# Edits to a nanobody against an I42 family protease inhibitor

The target was a protease inhibitor I42 family protein from Methanosarcina.

Target sequence: MLKRPFTIQFPESPGTGFSWDIATTNGLEVMSERYVPCEEDTVDGGYRVWEIQVISCGSQRITGTCRKGNQIVSCFEISIDA

Starting nanobody, numbered sequentially along the chain: QVQLQESGGGLEQPGGSLRLSCATSGVDLDDDSVGWYRQAPGKQRELVATFWGEYLIAYADFVEGRFTISRDNAKNTVYLQMNGLRPEDTAVYYCHALRYNEALDRFRSYWGQGTQVTVSS

This is the structural model for those sequences.
């Protein structure tokens, strides 16, 4: 049985030159990607947000990669037991 | 009103263990994102581990399987079990909650005061 869509997010500040991207295993589909800022009365900038649909049973993974220019500066891994 | 209070920091030897706690109030652990950041002197604050809603957990690569995030919904508390501590883990560790405001289409971040973790050589 397919689960409902879920969201993940990573912090991203405009103008810093850092960007996030994700890669998923075949049982996940990225439905949307967008930037959502924080409320203006806070010091935080915002978040890159992905909406993801589970489309197959079994273990799935998402790898998050933060780049500055051509250089990878951070990686994250998310394991999902779909 | 969201409140986050960290505890459990301290001084440890390399290879040692600490368990950090973040007592939350005003947070919905099933819907909000709650996790841990750290900041070493002279460095930027960096994400260590986080829940995204009820099920999803992410860890930074530098964790290398040494830390485990968990929670107890009955106590409204999020934990970070830190094993195999290294001197480079020395930092202030902050609890962080992230809430989405659907009406504004904006996030709001909440930060605890931090708890110091020191790993001596």
């Amino acid at each position: 049985m397919l689960k409902r869509p879920f969201t993940i997010q990573f912090p991203e500040s405009p103008g810093t030159g850092f960007s996030w991207d994700i890669a998923t295993t075949n049982g996940l589909e990225v439905m949307s990607e967008r930037y959502v800022p924080c409320e203006e009365d806070t010091v935080d900038g915002g978040y890159r947000v992905w909406e993801i649909q589970v489309i197959s049973c079994g273990s799935q993974r998402i790898t998050g990669t933060c780049r500055k220019g051509n250089q990878i500066v951070s990686c994250f891994e998310i394991s999902i037991d779909a | 009103q969201v409140q986050l209070q960290e505890s459990g920091g301290g001084l440890e030897q390399p290879g040692g263990s600490l368990r950090l706690s973040c007592a939350t109030s005003g947070v919905d652990l099933d819907d909000d994102s709650v996790g841990w950041y750290r900041q070493a002197p002279g460095k930027q604050r960096e994400l260590v581990a986080t829940f995204w809603g009820e099920y999803l957990i992410a860890y930074a690569d530098f964790v290398e399987g040494r830390f485990t995030i968990s929670r107890d919904n009955a106590k409204n508390t999020v934990y970070l079990q830190m094993n195999g501590l290294r001197p480079e883990d020395t930092a202030v560790y902050y609890c962080h909650a992230l809430r989405y405001n659907e009406a504004l289409d904006r996030f709001r971040s909440y930060w605890g005061q931090g708890t110091q973790v020191t790993v001596s050589s």

Nothing was tested experimentally, so all structures and outcomes below are computed predictions.

## D105S and R108F

The mutant with D105S and R108F ranked worse than its parent, the starting design. In the binder's CDR3, D105 had formed a salt bridge with target R34, and R108 had paired with target E39 and D41. Serine only grazed the target, and phenylalanine merely rested against E39. Losing these complementary charges probably contributed.

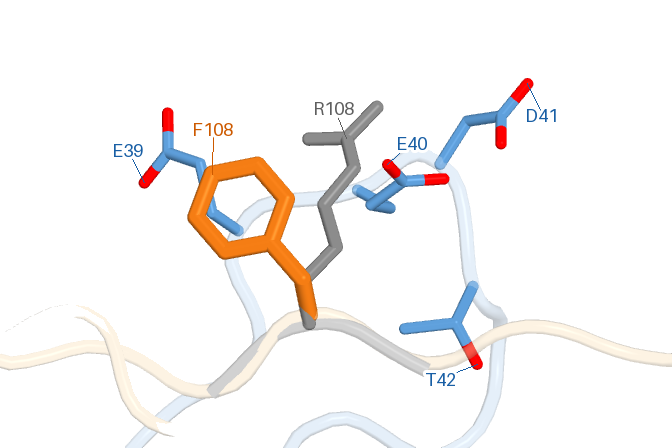
R108F near target E39, E40, D41 and T42, with the old side chain gray, the new one orange and target residues blue. The close-ups each come from a single predicted structure, whose polar contacts are dashed; the text counts only contacts that most of the models share.

## L104I

L104I was predicted to be neutral, and the parent was kept. Leucine and isoleucine both lay against target E39, and neither aliphatic side chain could complement its charge.

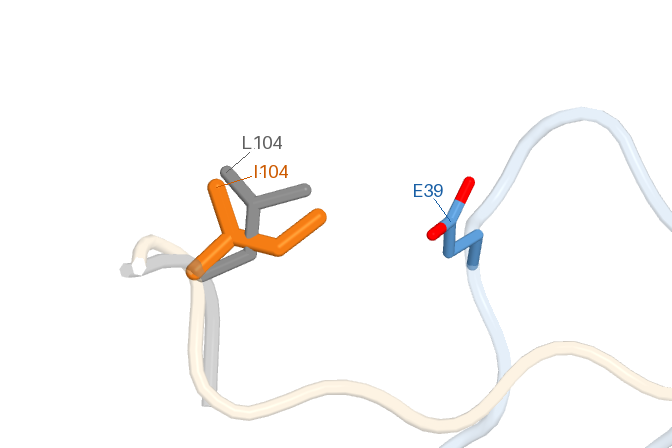
L104I beside target E39.

## L56M and R108W

With L56M and R108W, the mutant came out behind in the prediction. Methionine preserved the CDR2 leucine's contacts with target F6 and I80. Tryptophan gave up the salt bridges to target E39 and D41, and neighboring binder S109 lost its hydrogen bonds, making R108W the likelier cause.

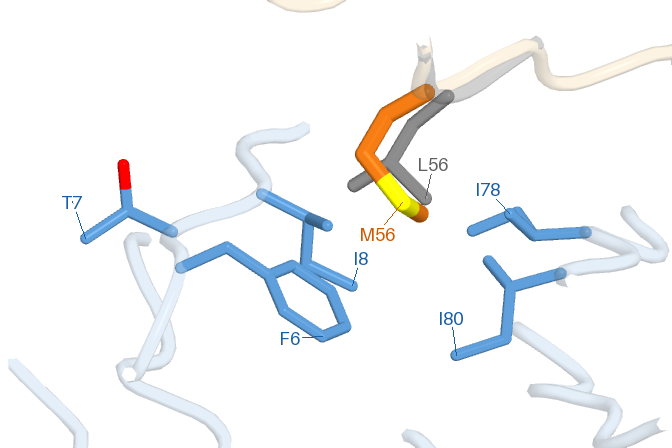
L56M among target F6, I8, I78 and I80.

## L98F and R108F

L98F combined with R108F ranked far worse. The mutant could not be placed reliably on the target. In the parent's CDR3, L98 had nestled against target Q9 and Y47. An aromatic ring may have been too bulky there, compounding the loss of the arginine's charge.

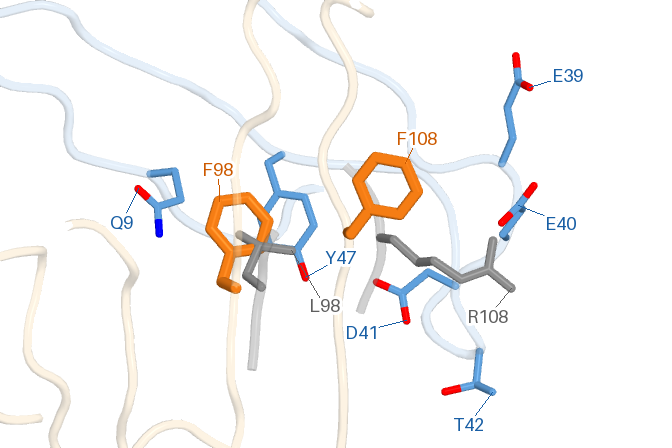
L98F and R108F with target Q9, E39, D41, T42 and Y47.

## Y59D and L98Y

The Y59D and L98Y mutant was far inferior by the score. Its binding mode was also uncertain. Binder Y59, in CDR2, had only skirted target C75 to E77. A second setback with a ring at binder position 98 suggested limited room, although the aspartate could also have been repelled by target E77.

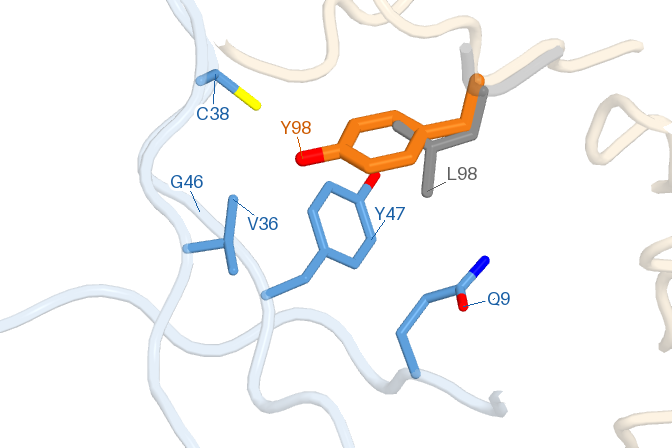
L98Y, laid onto the parent's pose, near target Q9, V36, C38 and Y47.

## F107N

F107N was predicted to bind more weakly. The CDR3 phenylalanine had lain among target Q9, V36, C38, Y47 and V49. Asparagine kept the backbone hydrogen bonds to target P37 and E39 and added a bond to Q9, but no longer reached C38, Y47 or V49. The new polar contact apparently did not repay the lost coverage.

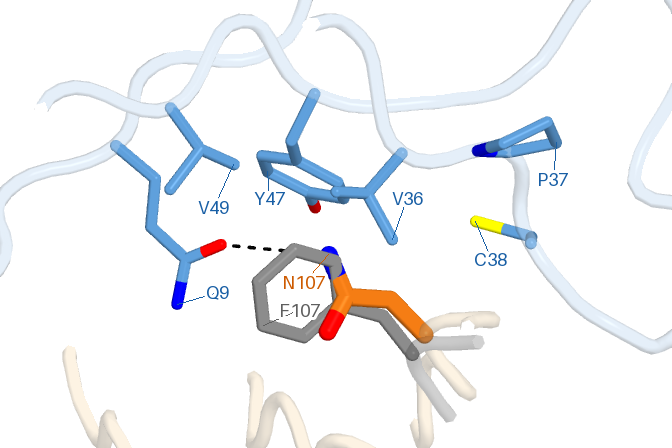
F107N among target Q9, V36, C38, Y47 and V49.

## W52F and F107Y

Together, W52F and F107Y ranked better, and this mutant became the parent. In CDR2, F52 retained the tryptophan's contacts with target I8, Q9, F10 and I78, though not its hydrogen bond to the Q9 backbone. Binder Y107 kept most of the earlier ring's contacts, and binder Y59 gained a backbone hydrogen bond with target E77. CDR2 may have settled closer to the target's strand, but neither edit could be credited alone.

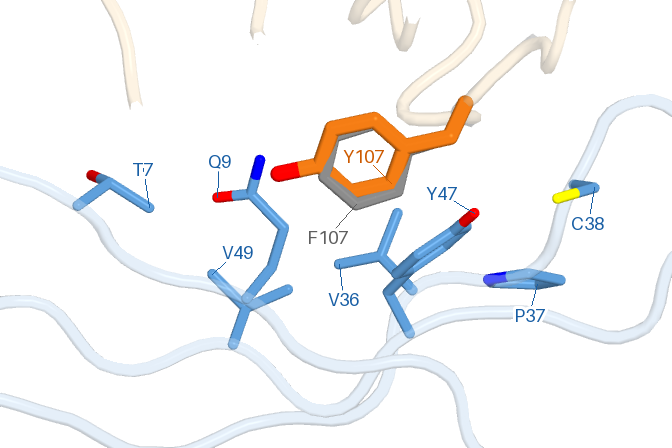
F107Y among target T7, Q9, V36, Y47 and V49.

## D105Y and R108Y

The pair D105Y and R108Y was predicted to be deleterious. The tyrosines forfeited salt bridges with target R34, E39 and D41, and binder Y100 lost its hydrogen bond to R34. A new salt bridge between binder R106 and target E39 seemingly did not compensate.

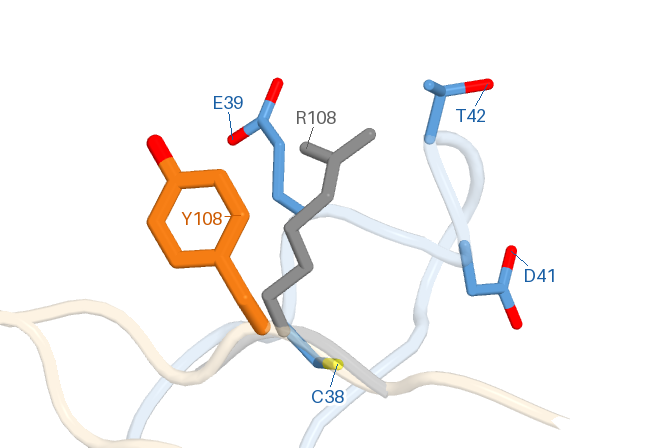
R108Y near target C38, E39, D41 and T42.

## L56I and L104R

The mutant carrying L56I and L104R was predicted to bind more tightly, and both edits were carried forward. Isoleucine met the same target residues as leucine: F6, I78 and I80. Arginine replaced simple contact with target E39 by a salt bridge to E40. Adding positive charge beside this acidic loop was the more evident explanation, though it was not tested separately.

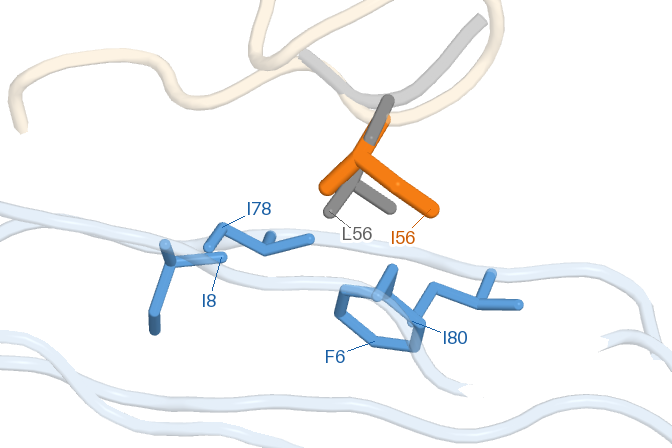
L56I among target F6, I8, I78 and I80.

## R106I and Y107P

R106I with Y107P came out far behind in the prediction. The binder adopted a different pose, in which both new residues only brushed target R34. Binder R106 had run along target P37 to E39 and paired with E40, while binder Y107 had supplied a ring and backbone hydrogen bonds. Proline has no amide hydrogen to donate and probably disrupted that backbone pairing.

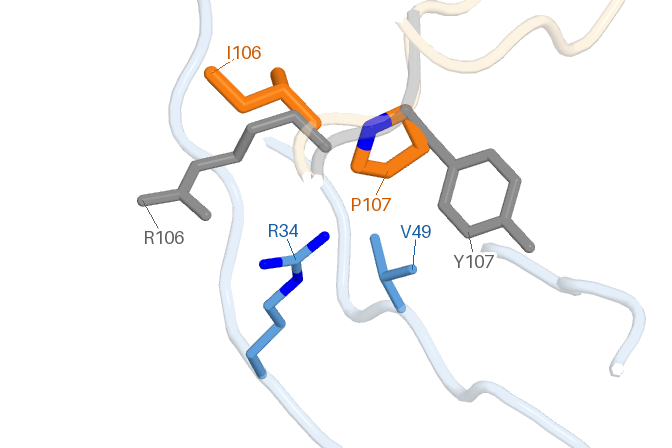
R106I and Y107P near target R34 and V49, with the parent laid onto the new pose.

## R104K

R104K ranked about level with the parent, which was retained. Lysine formed a salt bridge with target E39 in place of the arginine's with E40, suggesting that positive charge mattered more than the exact partner.

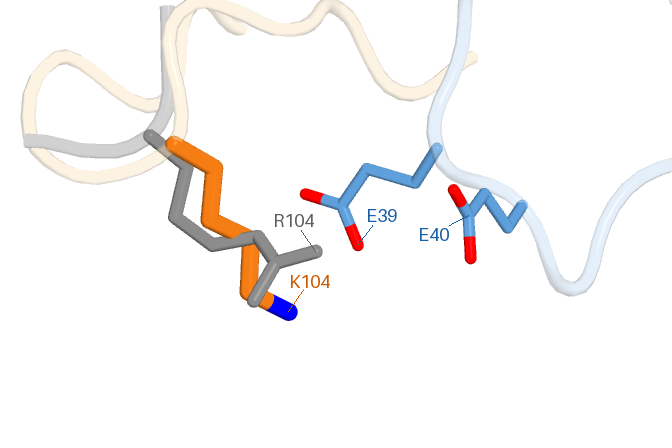
R104K beside target E39 and E40.

## L98I and Y107R

The score was essentially unchanged by L98I and Y107R, and neither was adopted. Isoleucine kept the contacts with target Q9 and Y47 and also reached P11. Arginine hydrogen-bonded to target Q9 and still spanned Y47 and V49, but lost the backbone bonds and approached the like charge of target R34. Gains and losses may have cancelled.

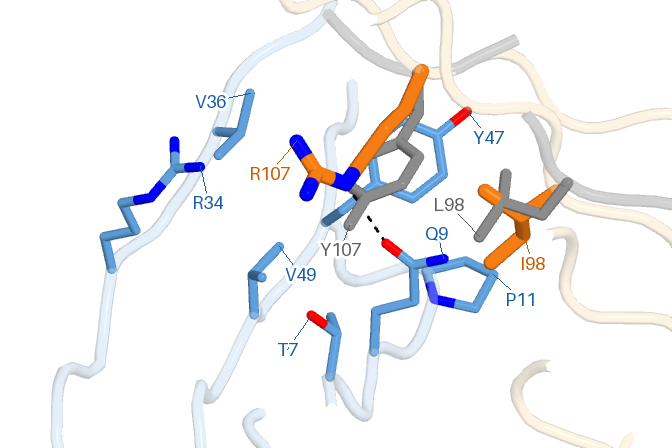
L98I and Y107R with target Q9, P11, R34, Y47 and V49.

## I56W and Y59F

Combining I56W and Y59F was predicted to be strongly deleterious. Tryptophan retained contact with target F6, I78 and I80 and extended to I62, while binder F59 kept the backbone bond to target E77. The contacts did not explain the drop, although crowding by the large indole was possible.

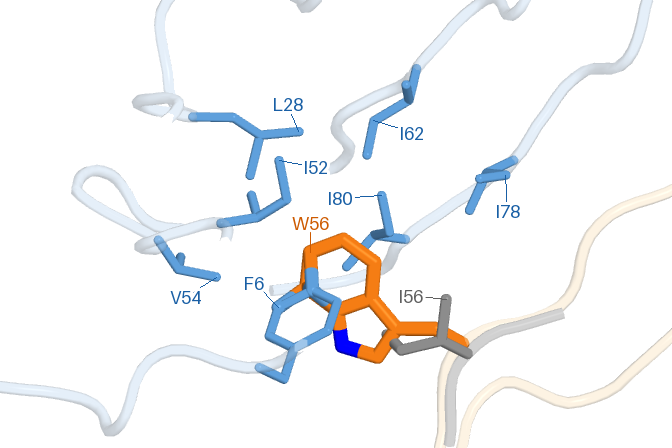
I56W among target F6, I62, I78 and I80.

## Y59L and R106G

The Y59L and R106G mutant ranked far worse. No dependable arrangement of the complex emerged. Glycine removed the side chain that had followed the target's acidic loop and paired with E40, and it may have loosened CDR3. The effect of leucine, where the binder's backbone had bonded to target E77, could not be separated.

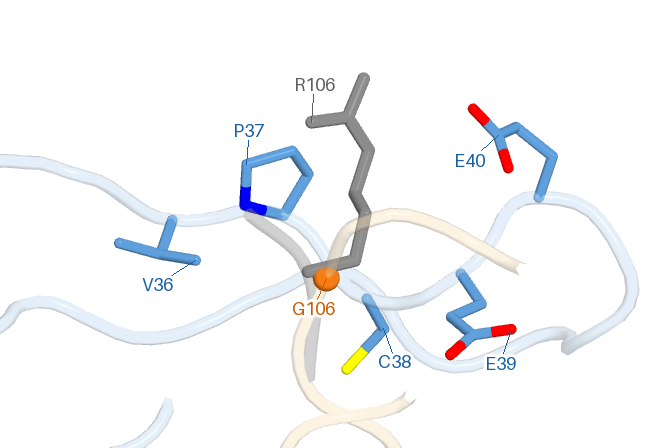
R106G, laid onto the parent's pose, beside target V36 to E40.

## A58G

On its own, A58G was superior by the score and gave the next parent. The CDR2 alanine had touched target I78, whereas glycine made little contact itself. However, binder T50 and F52 both gained contact with target F76. Removing the methyl group probably let these surfaces close together.

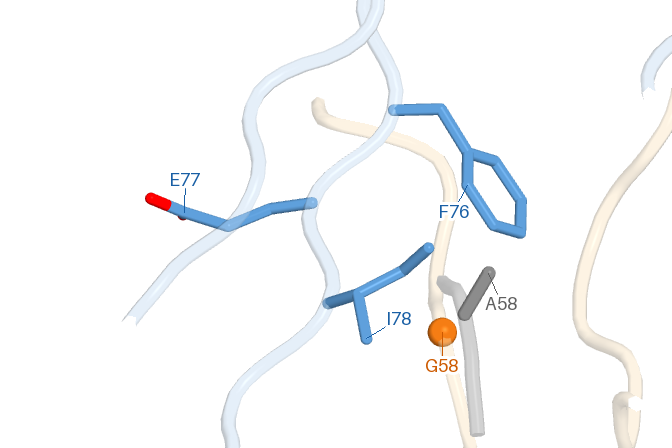
A58G beside target F76, E77 and I78.

## G58M and N101Q

With G58M and N101Q, binding was predicted to be much weaker. Methionine reached target F10, F76 and I78, but binder L47, T50 and F52 all lost contact with F76, as though it had wedged the surfaces apart. In CDR3, glutamine also lost the asparagine's hydrogen bond to target E39.

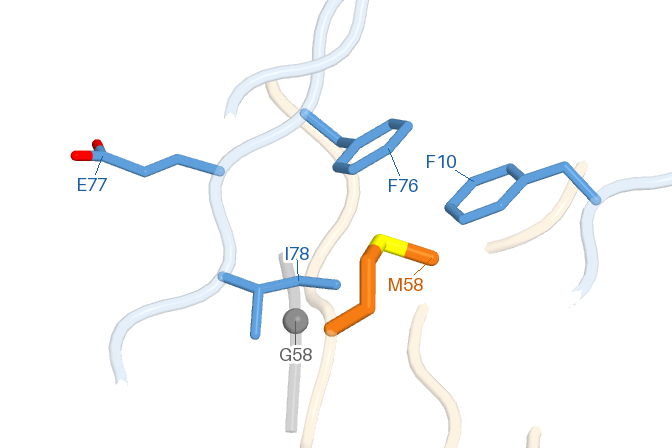
G58M among target F10, F76, E77 and I78.

## F52L and D105N

The mutant with F52L and D105N was far inferior by the score. Leucine kept contact with target I8 and I78 but fell short of Q9, F10 and F76. Asparagine reduced the salt bridge with target R34 to a hydrogen bond. Both losses could have contributed.

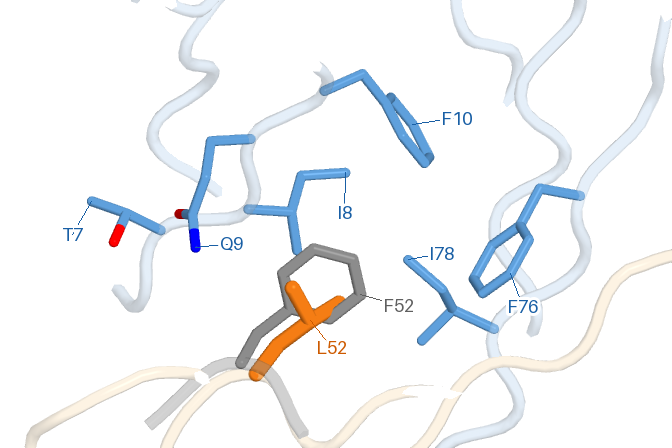
F52L among target I8, Q9, F10, F76 and I78.

## F52L and R104Y

F52L paired with R104Y likewise came out far behind. Leucine again covered less of the target, and tyrosine found no lasting contact where arginine had paired with target E39 and E40. The repeated result suggested that binder position 52 needed a ring, although F52L was never tested alone.

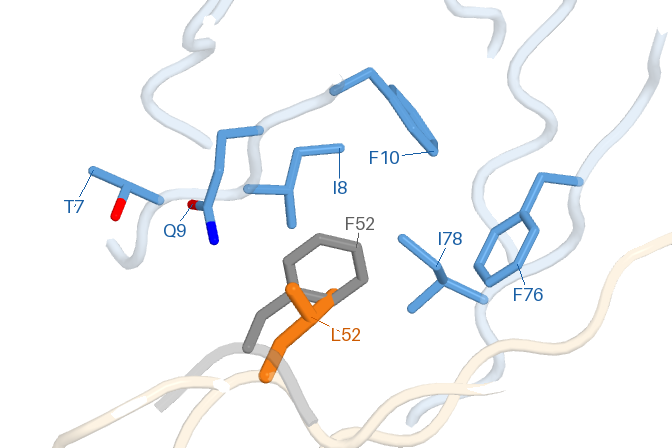
F52L with target T7, I8, Q9, F10, F76 and I78.

## The final design

The best design carried W52F, L56I, A58G, L104R and F107Y. It ranked far better than the start, and its interface was predicted with confidence.

Final sequence: QVQLQESGGGLEQPGGSLRLSCATSGVDLDDDSVGWYRQAPGKQRELVATFFGEYIIGYADFVEGRFTISRDNAKNTVYLQMNGLRPEDTAVYYCHALRYNEARDRYRSYWGQGTQVTVSS

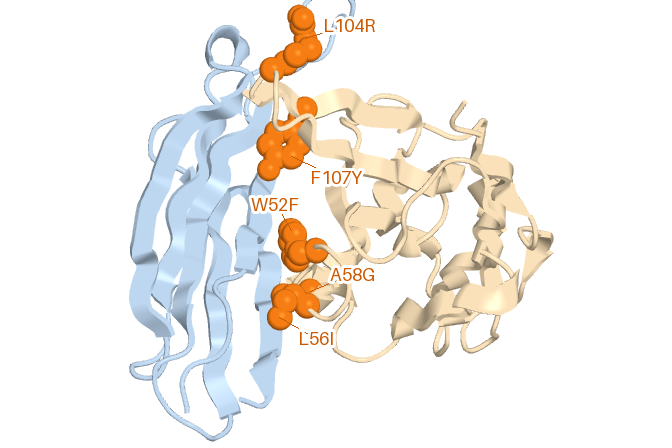
The final complex, with the target pale blue, the binder pale orange and side chains that differ from the start as orange spheres.

## What the predictions favored

On the target's hydrophobic strands (F6, I8, F10, F76, I78 and I80), the predictions favored a close fit from CDR2: an aromatic ring at binder position 52, a compact aliphatic residue at 56 and glycine at 58. Binder L47, T50 and A60 helped cover target F76, and the backbones of binder Y59 and D61 bonded to target E77 and C75.

Around target Q9, V36, Y47 and V49, they favored leucine or possibly isoleucine at binder position 98 and a large side chain at 107, with tyrosine in the best design. The target's acidic loop, E39 to D41, was best matched by positive charge at binder positions 104, 106 and 108, and target R34 by aspartate at binder position 105.

The predictions argued against aromatics at binder positions 98 and 108, added bulk at 56 or 58, leucine at 52, asparagine or proline at 107, and loss of the CDR3 salt bridges. Every mutant replacing binder Y59 also ranked far worse. Most of these cautions came from paired edits, so individual effects remained uncertain.